# Designing a minibinder for a ricin B lectin domain

The target is a ricin B lectin domain-containing protein from Pleosporaceae.

Target sequence: MSFTHTVYIIAINGGHVVEADNTGKEIKTQKATVSKSQQWVVERKDAHKADEFALRNVATNAYLGAPKGVSGTYCTTNTKQFWRAEPGHAPGSFWLKNLEFDDACLCNSGAKTTANSIVYMWQKDDGWVQSMLWYLRDVNDKGLF

Starting binder sequence: MSVREFLKDELEELEKKLNAVADDPSLTLKEAKSKHARIARKFLDSVEPRLNEKQKRELLDFIPESEERLVEKVKKRNQ

Co-folded model of the target and the binder:
């Protein structure tokens, strides 16, 4: 039996979380709150594969995506796109590869430790792990945030 | 002030590097896109702390447009 669960998507550098704005057109990392705009339902592509999923924003009911996979393209909430969580270099972290495009990953602008950083697509780059690695933490996970 | 006025010399140098990648016939499309992305990454890391929000958005708009021009140039060369 598989469970749908809801996560925060947490940048490994600075600990800020992916948030959709109230229009769903802009995706940024922000300081963690209890806001539904920072919560993403993990919807598996295949019930038997835990590492490939769509991410639906609890506040907007729209899916994390991008219009193109070209490096620097802003993420938006978009039509349903699937992501693969590939194990990252830091323990428990993941690359989030967008399966709609060749070699495009979720990226936090400039590896910032501050909030309000733009989230966009970028080609996977092992030399830029501080901008491209994420934790996926269940919103119900007690004592670990 | 536009990011092009603010970073005039730096952007001219960036464009030279990106054009050299686009014009290198020894690179496959994948290799050219990878080199373009790495050059753009290093540039962003070096200049972003000096930019205001409008300038950051202008630079981030430039980067995907530059890659699209590179892709078109490489595809035409391979026709």
């Amino acid at each position: 039996m598989s469970f749908t669960h809801t996560v925060y998507i947490i940048a490994i550098n600075g600990g800020h979380v992916v948030e959709a704005d109230n229009t769903g057109k802009e995706i940024k990392t922000q300081k963690a709150t209890v806001s539904k705009s920072q919560q993403w339902v993990v919807e598996r592509k295949d019930a038997h594969k835990a590492d490939e999923f769509a991410l639906r924003n609890v506040a907007t009911n729209a899916y994390l995506g991008a219009p193109k996979g070209v490096s620097g393209t802003y993420c938006t909430t978009n039509t349903k796109q699937f992501w693969r969580a590939e194990p990252g270099h830091a323990p428990g972290s993941f690359w989030l590869k967008n399966l709609e495009f060749d070699d495009a990953c979720l990226c936090n602008s400039g590896a910032k430790t501050t909030a309000n950083s733009i989230v966009y697509m970028w080609q996977k780059d092992d030399g830029w792990v501080q901008s491209m690695l994420w934790y996926l933490r269940d919103v119900n996970d007690k004592g670990l945030f | 002030m536009s990011v092009r006025e603010f970073l005039k010399d730096e952007l001219e140098e960036l464009e030279k590097k990106l054009n050299a990648v686009a014009d290198d016939p020894s690179l496959t499309l994948k290799e050219a896109k990878s080199k373009h992305a790495r050059i753009a990454r290093k540039f962003l890391d070096s200049v972003e702390p000096r930019l205001n929000e409008k300038q950051k958005r202008e630079l981030l708009d430039f980067i995907p447009e530059s890659e699209e021009r590179l892709v078109e140039k490489v595809k035409k060369r391979n026709q």

All structures and effects on binding are computed predictions, untested by experiment.

## Variant 1

Q: What follows from changing the binder's R to H at position 41 and L to G at position 60?

A: Predicted affinity is lower. H41 still meets target W122 and W128 but loses arginine's bonds to D125 and the G127 backbone. Glycine gives up leucine's packing against target Y74 and Y120. Either substitution could be responsible.

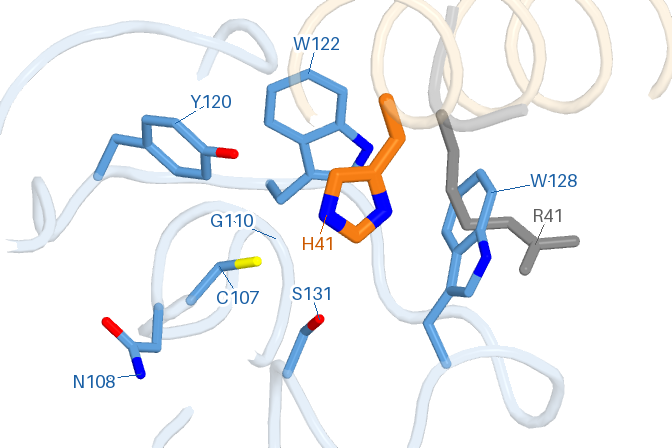
R to H at position 41 near target W122 and W128, with the old side chain gray, the new orange and target residues blue. The close-ups each come from a single predicted structure, whose polar contacts are dashed; the text goes by what most predictions agree on, which may be fewer bonds.

## Variant 2

Q: What about R to K at position 38 with E to K at position 48?

A: The rank is about the same, and neither is kept. K38 preserves the positive charge and salt bridge to target D125, while position 48 trades contact with target K112 for a hydrogen bond to the S109 backbone.

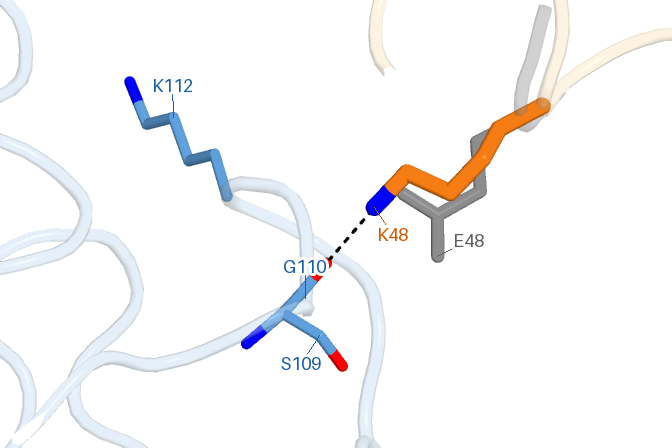
E to K at position 48, with target S109 and K112.

## Variant 3

Q: How does R to V at position 41 fare?

A: It ranks far lower, and the binder cannot be placed reliably. Short, branched valine probably cannot reach across target W122 and W128 as arginine does.

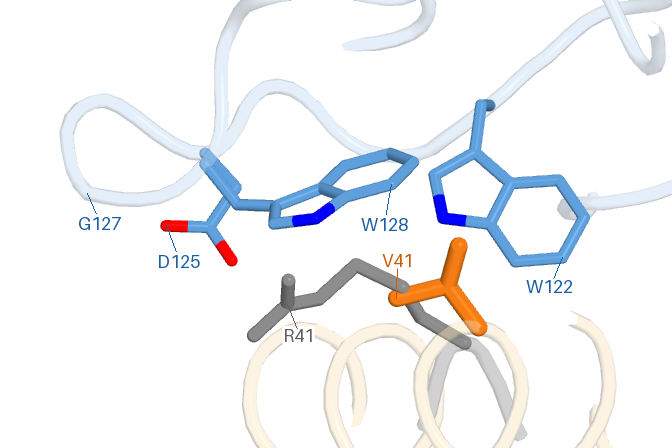
R to V at position 41, with target W122, D125 and W128.

## Variant 4

Q: Does S to N at position 34 matter?

A: Predicted affinity is essentially unchanged, so serine stays. It has no lasting contact, and asparagine only grazes target Q123.

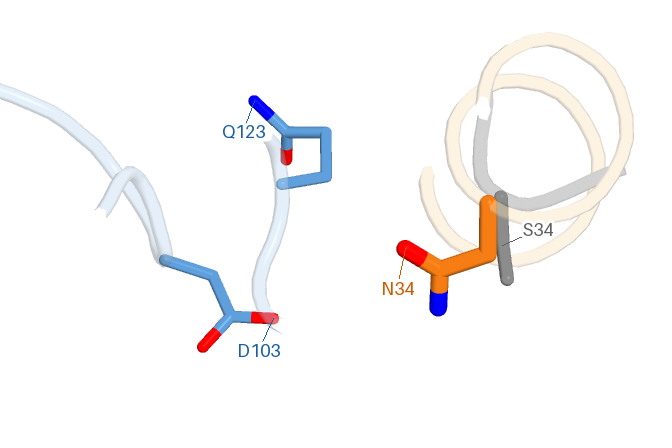
S to N at position 34, with target D103 and Q123.

## Variant 5

Q: What does R to M at position 41 do?

A: The modelled interface improves, and this becomes the parent sequence. Methionine lies against target W122 and W128 without arginine's bonds to D125 and G127, suggesting that a flexible, nonpolar chain beside these rings matters more than charge. Elsewhere, binder E53 gains a salt bridge to target K28, and binder L60 reaches target I118.

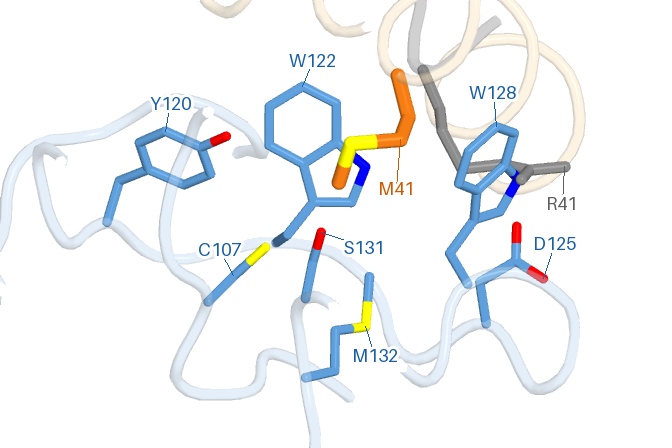
R to M at position 41, with target W122, D125 and W128.

## Variant 6

Q: What is the effect of P to A at position 49?

A: The rank holds roughly level, and proline stays. Neither residue steadily touches the target, though binder R38 and D45 form new interactions with target W128.

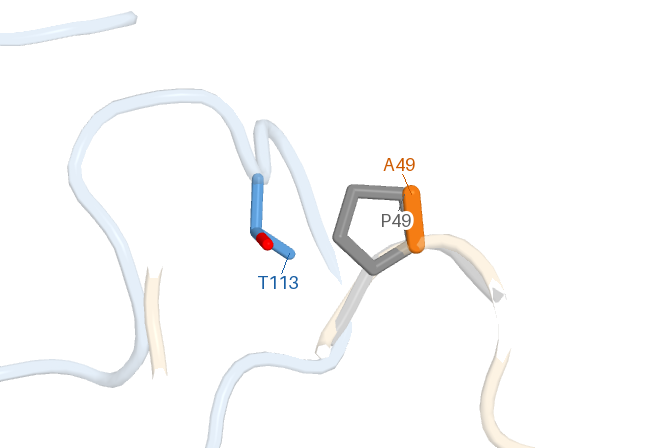
P to A at position 49, with target T113.

## Variant 7

Q: How does L to F at position 44 compare with the parent sequence?

A: It ranks lower. Leucine rests against target Y120 and W122, whereas phenylalanine meets S109 instead. The larger ring may not fit leucine's space.

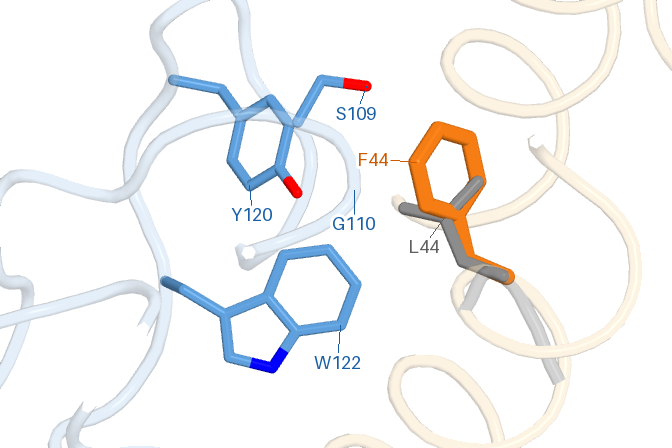
L to F at position 44, with target S109, Y120 and W122.

## Variant 8

Q: What happens with K to S at position 33 and L to N at position 60?

A: Predicted affinity is far lower, with no dependable model of the complex. K33 only brushes target Q123 in the parent sequence, while L60 covers target Y74, I118 and Y120. Polar asparagine on that hydrophobic patch is the likelier cause, though it is not tested alone.

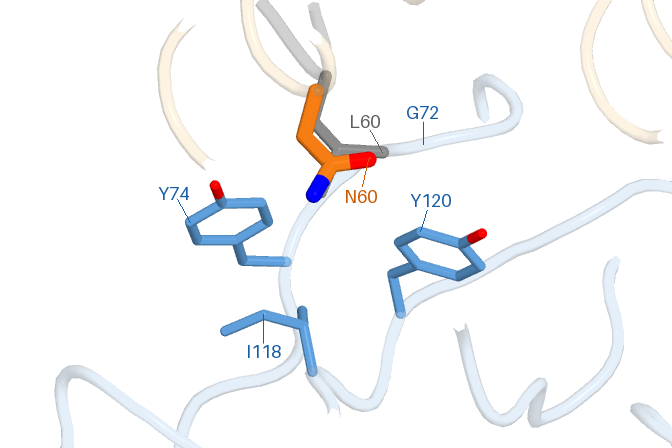
L to N at position 60, with target Y74, I118 and Y120.

## Variant 9

Q: And D to P at position 45?

A: The modelled interface deteriorates. Binder positions 45 and 42 both lose contact with target W128, and the salt bridge to target K28 disappears. Proline may distort the helix facing the tryptophans.

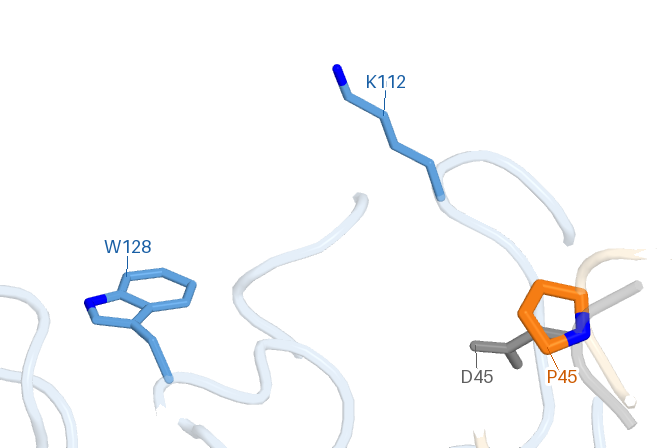
D to P at position 45, with target K112 and W128.

## Variant 10

Q: What comes of E to A at position 67?

A: Predicted affinity is higher, and the substitution is carried forward. Both residues touch target V70, whose nonpolar side chain plausibly prefers an uncharged neighbour. Other contacts shift too: binder K33 settles against target Q123, and binder R38 against target W128.

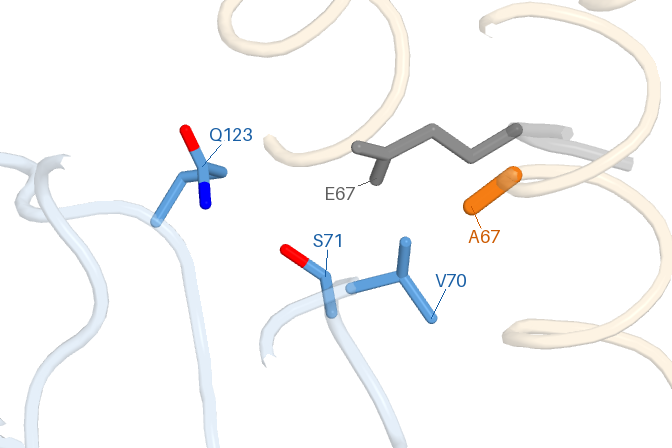
E to A at position 67, with target V70 and S71.

## Variant 11

Q: How does L to P at position 60 fare?

A: It ranks far lower. Proline still meets target Y74 and Y120 but loses I118. Its shorter reach and tendency to disrupt helices probably both contribute.

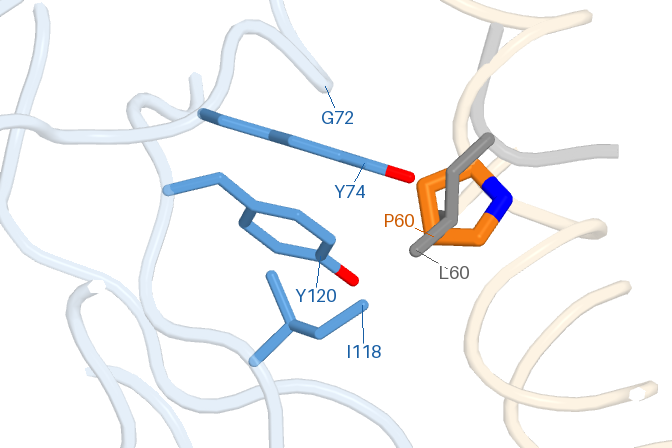
L to P at position 60, with target Y74, I118 and Y120.

## Variant 12

Q: What does L to R at position 44 do?

A: Predicted affinity is lower. Arginine hydrogen-bonds to target Y120, but target W122 loses its packing with binder positions 44 and 40 and its hydrogen bond to binder A37. The new polar contact apparently cannot compensate.

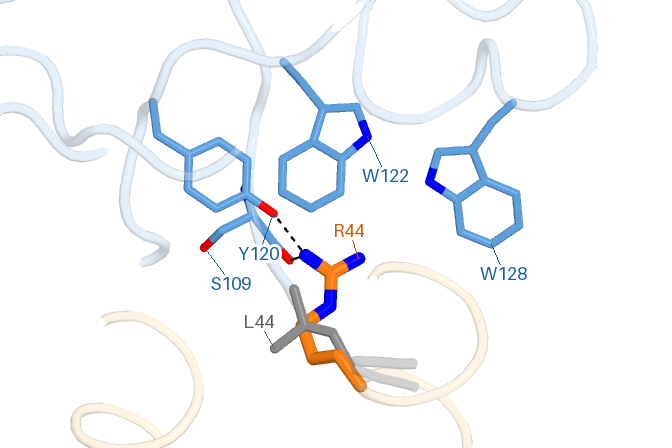
L to R at position 44, with target Y120 and W122.

## Variant 13

Q: What about K to T at position 30 with L to Q at position 60?

A: The modelled interface deteriorates. Threonine loses a glancing contact with target D103, and glutamine keeps target Y74 but loses I118 and Y120. The lost hydrophobic packing seems more important, although the effects are not separated.

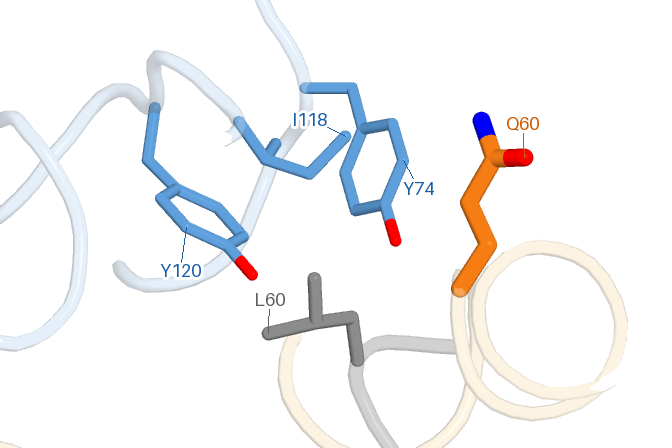
L to Q at position 60, with target Y74, I118 and Y120.

## Variant 14

Q: What follows from M to F at position 41 with E to Y at position 48?

A: The variant ranks far lower. F41 adds target C107 and S131 to its tryptophan contacts, while Y48 shifts toward target S109 and loses a hydrogen bond to the A111 backbone. Binder K33, D45 and A67 also lose interactions, so one or both rings may push the binder out of position.

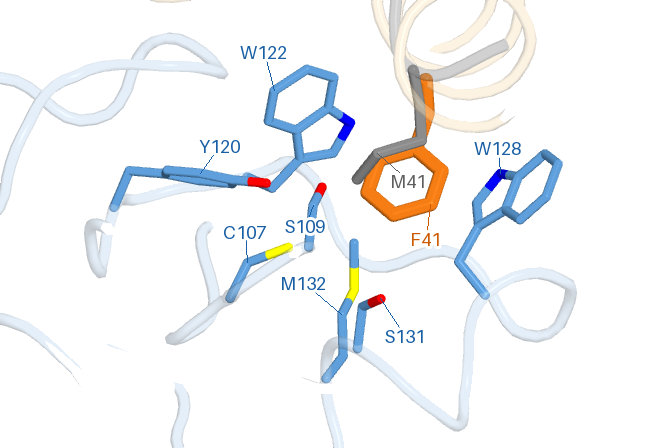
M to F at position 41, with target C107, W122, W128 and S131.

## Variant 15

Q: How do S to K at position 34 and P to A at position 64 fare together?

A: Predicted affinity is higher, and both enter the parent sequence. Unlike serine, K34 reaches the target, forming a salt bridge with D103 and a hydrogen bond to the K124 backbone. A64 keeps proline's contact with target G72 and may regularize its helix, where binder E53, K56 and R57 gain contacts. Neither substitution can be credited alone.

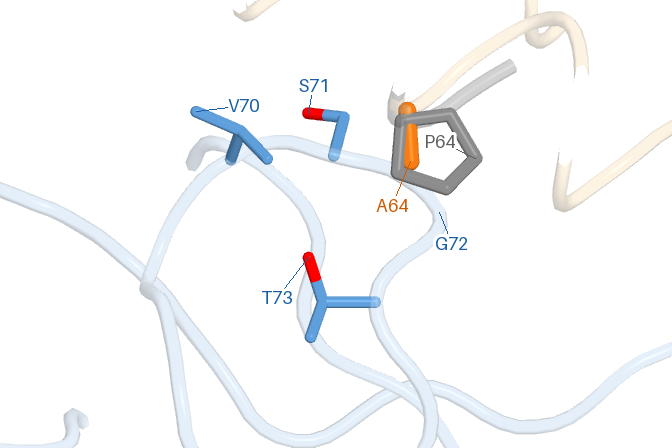
P to A at position 64, with target V70 and G72.

## Variant 16

Q: Does D to N at position 45 matter?

A: The rank hardly moves, and aspartate stays. Asparagine only skims target W128, suggesting that neither close packing nor negative charge is essential here.

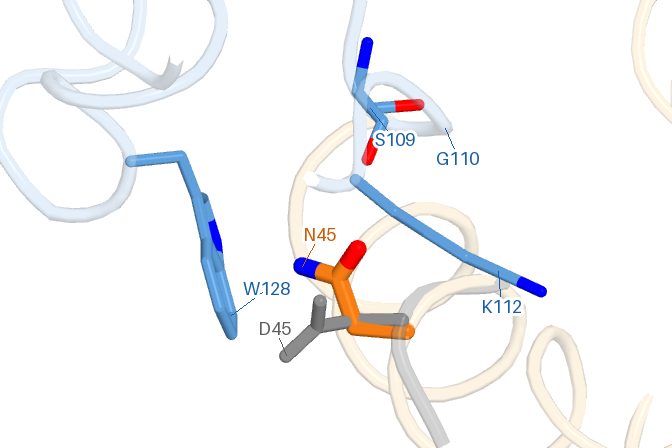
D to N at position 45, with target K112 and W128.

## Variant 17

Q: What is the effect of L to I at position 44?

A: Predicted affinity is about the same, so leucine remains. Isoleucine, similar in size and chemistry, keeps target W122 and adds W128, perhaps offsetting the loss of binder A37's backbone hydrogen bond.

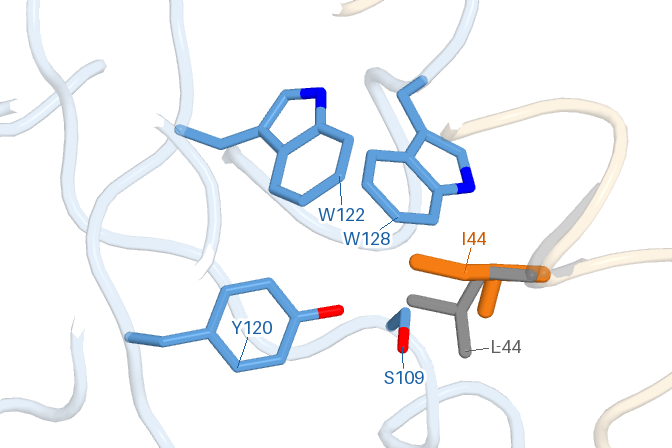
L to I at position 44, with target W122 and W128.

## Variant 18

Q: What happens with L to Y at position 60 and D to A at position 61?

A: The modelled interface deteriorates sharply. Tyrosine keeps leucine's partners and hydrogen-bonds to target S109, but alanine loses a hydrogen bond to target Y74. Binder K56 and R57 also leave target I118. Crowding, the lost bond or both could explain this.

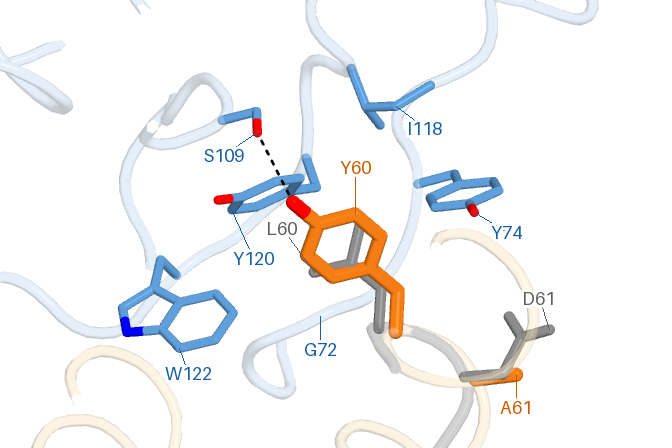
L to Y at position 60 and D to A at position 61, with target Y74, S109 and I118.

## What the target wants

The best design is variant 15, which ranks far higher than the start and carries the new residues K34, M41, A64 and A67.

Final sequence: MSVREFLKDELEELEKKLNAVADDPSLTLKEAKKKHARIAMKFLDSVEPRLNEKQKRELLDFIAESAERLVEKVKKRNQ

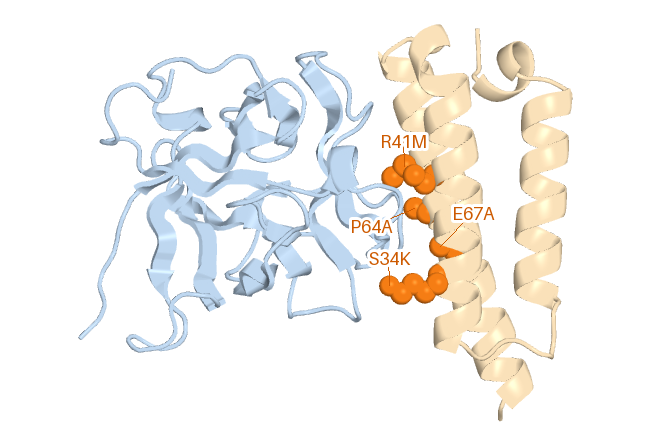
The final complex, with the target pale blue, the binder pale orange and substituted side chains as orange spheres.

The predictions favor medium-sized hydrophobic side chains against the target's aromatic residues: flexible methionine at binder position 41 against W122 and W128, leucine or isoleucine at 44 against W122, and leucine at 60 against Y74, I118 and Y120. Every variant replacing L60 ranks lower, though only proline is tested alone.

Around this core, they favor alanine at 67 beside target V70 and, as a pair, lysine at 34 near target D103 with alanine at 64. The final model also has salt bridges from binder K33, R38, E53, R57 and E68, though their individual worth is untested.

The predictions argue against proline at 45 or 60, valine at 41, and phenylalanine or arginine at 44. Less directly, they disfavor polar residues at 60 and large rings at 41 or 60. An added contact appears to be worth little if it disturbs the packing already in place.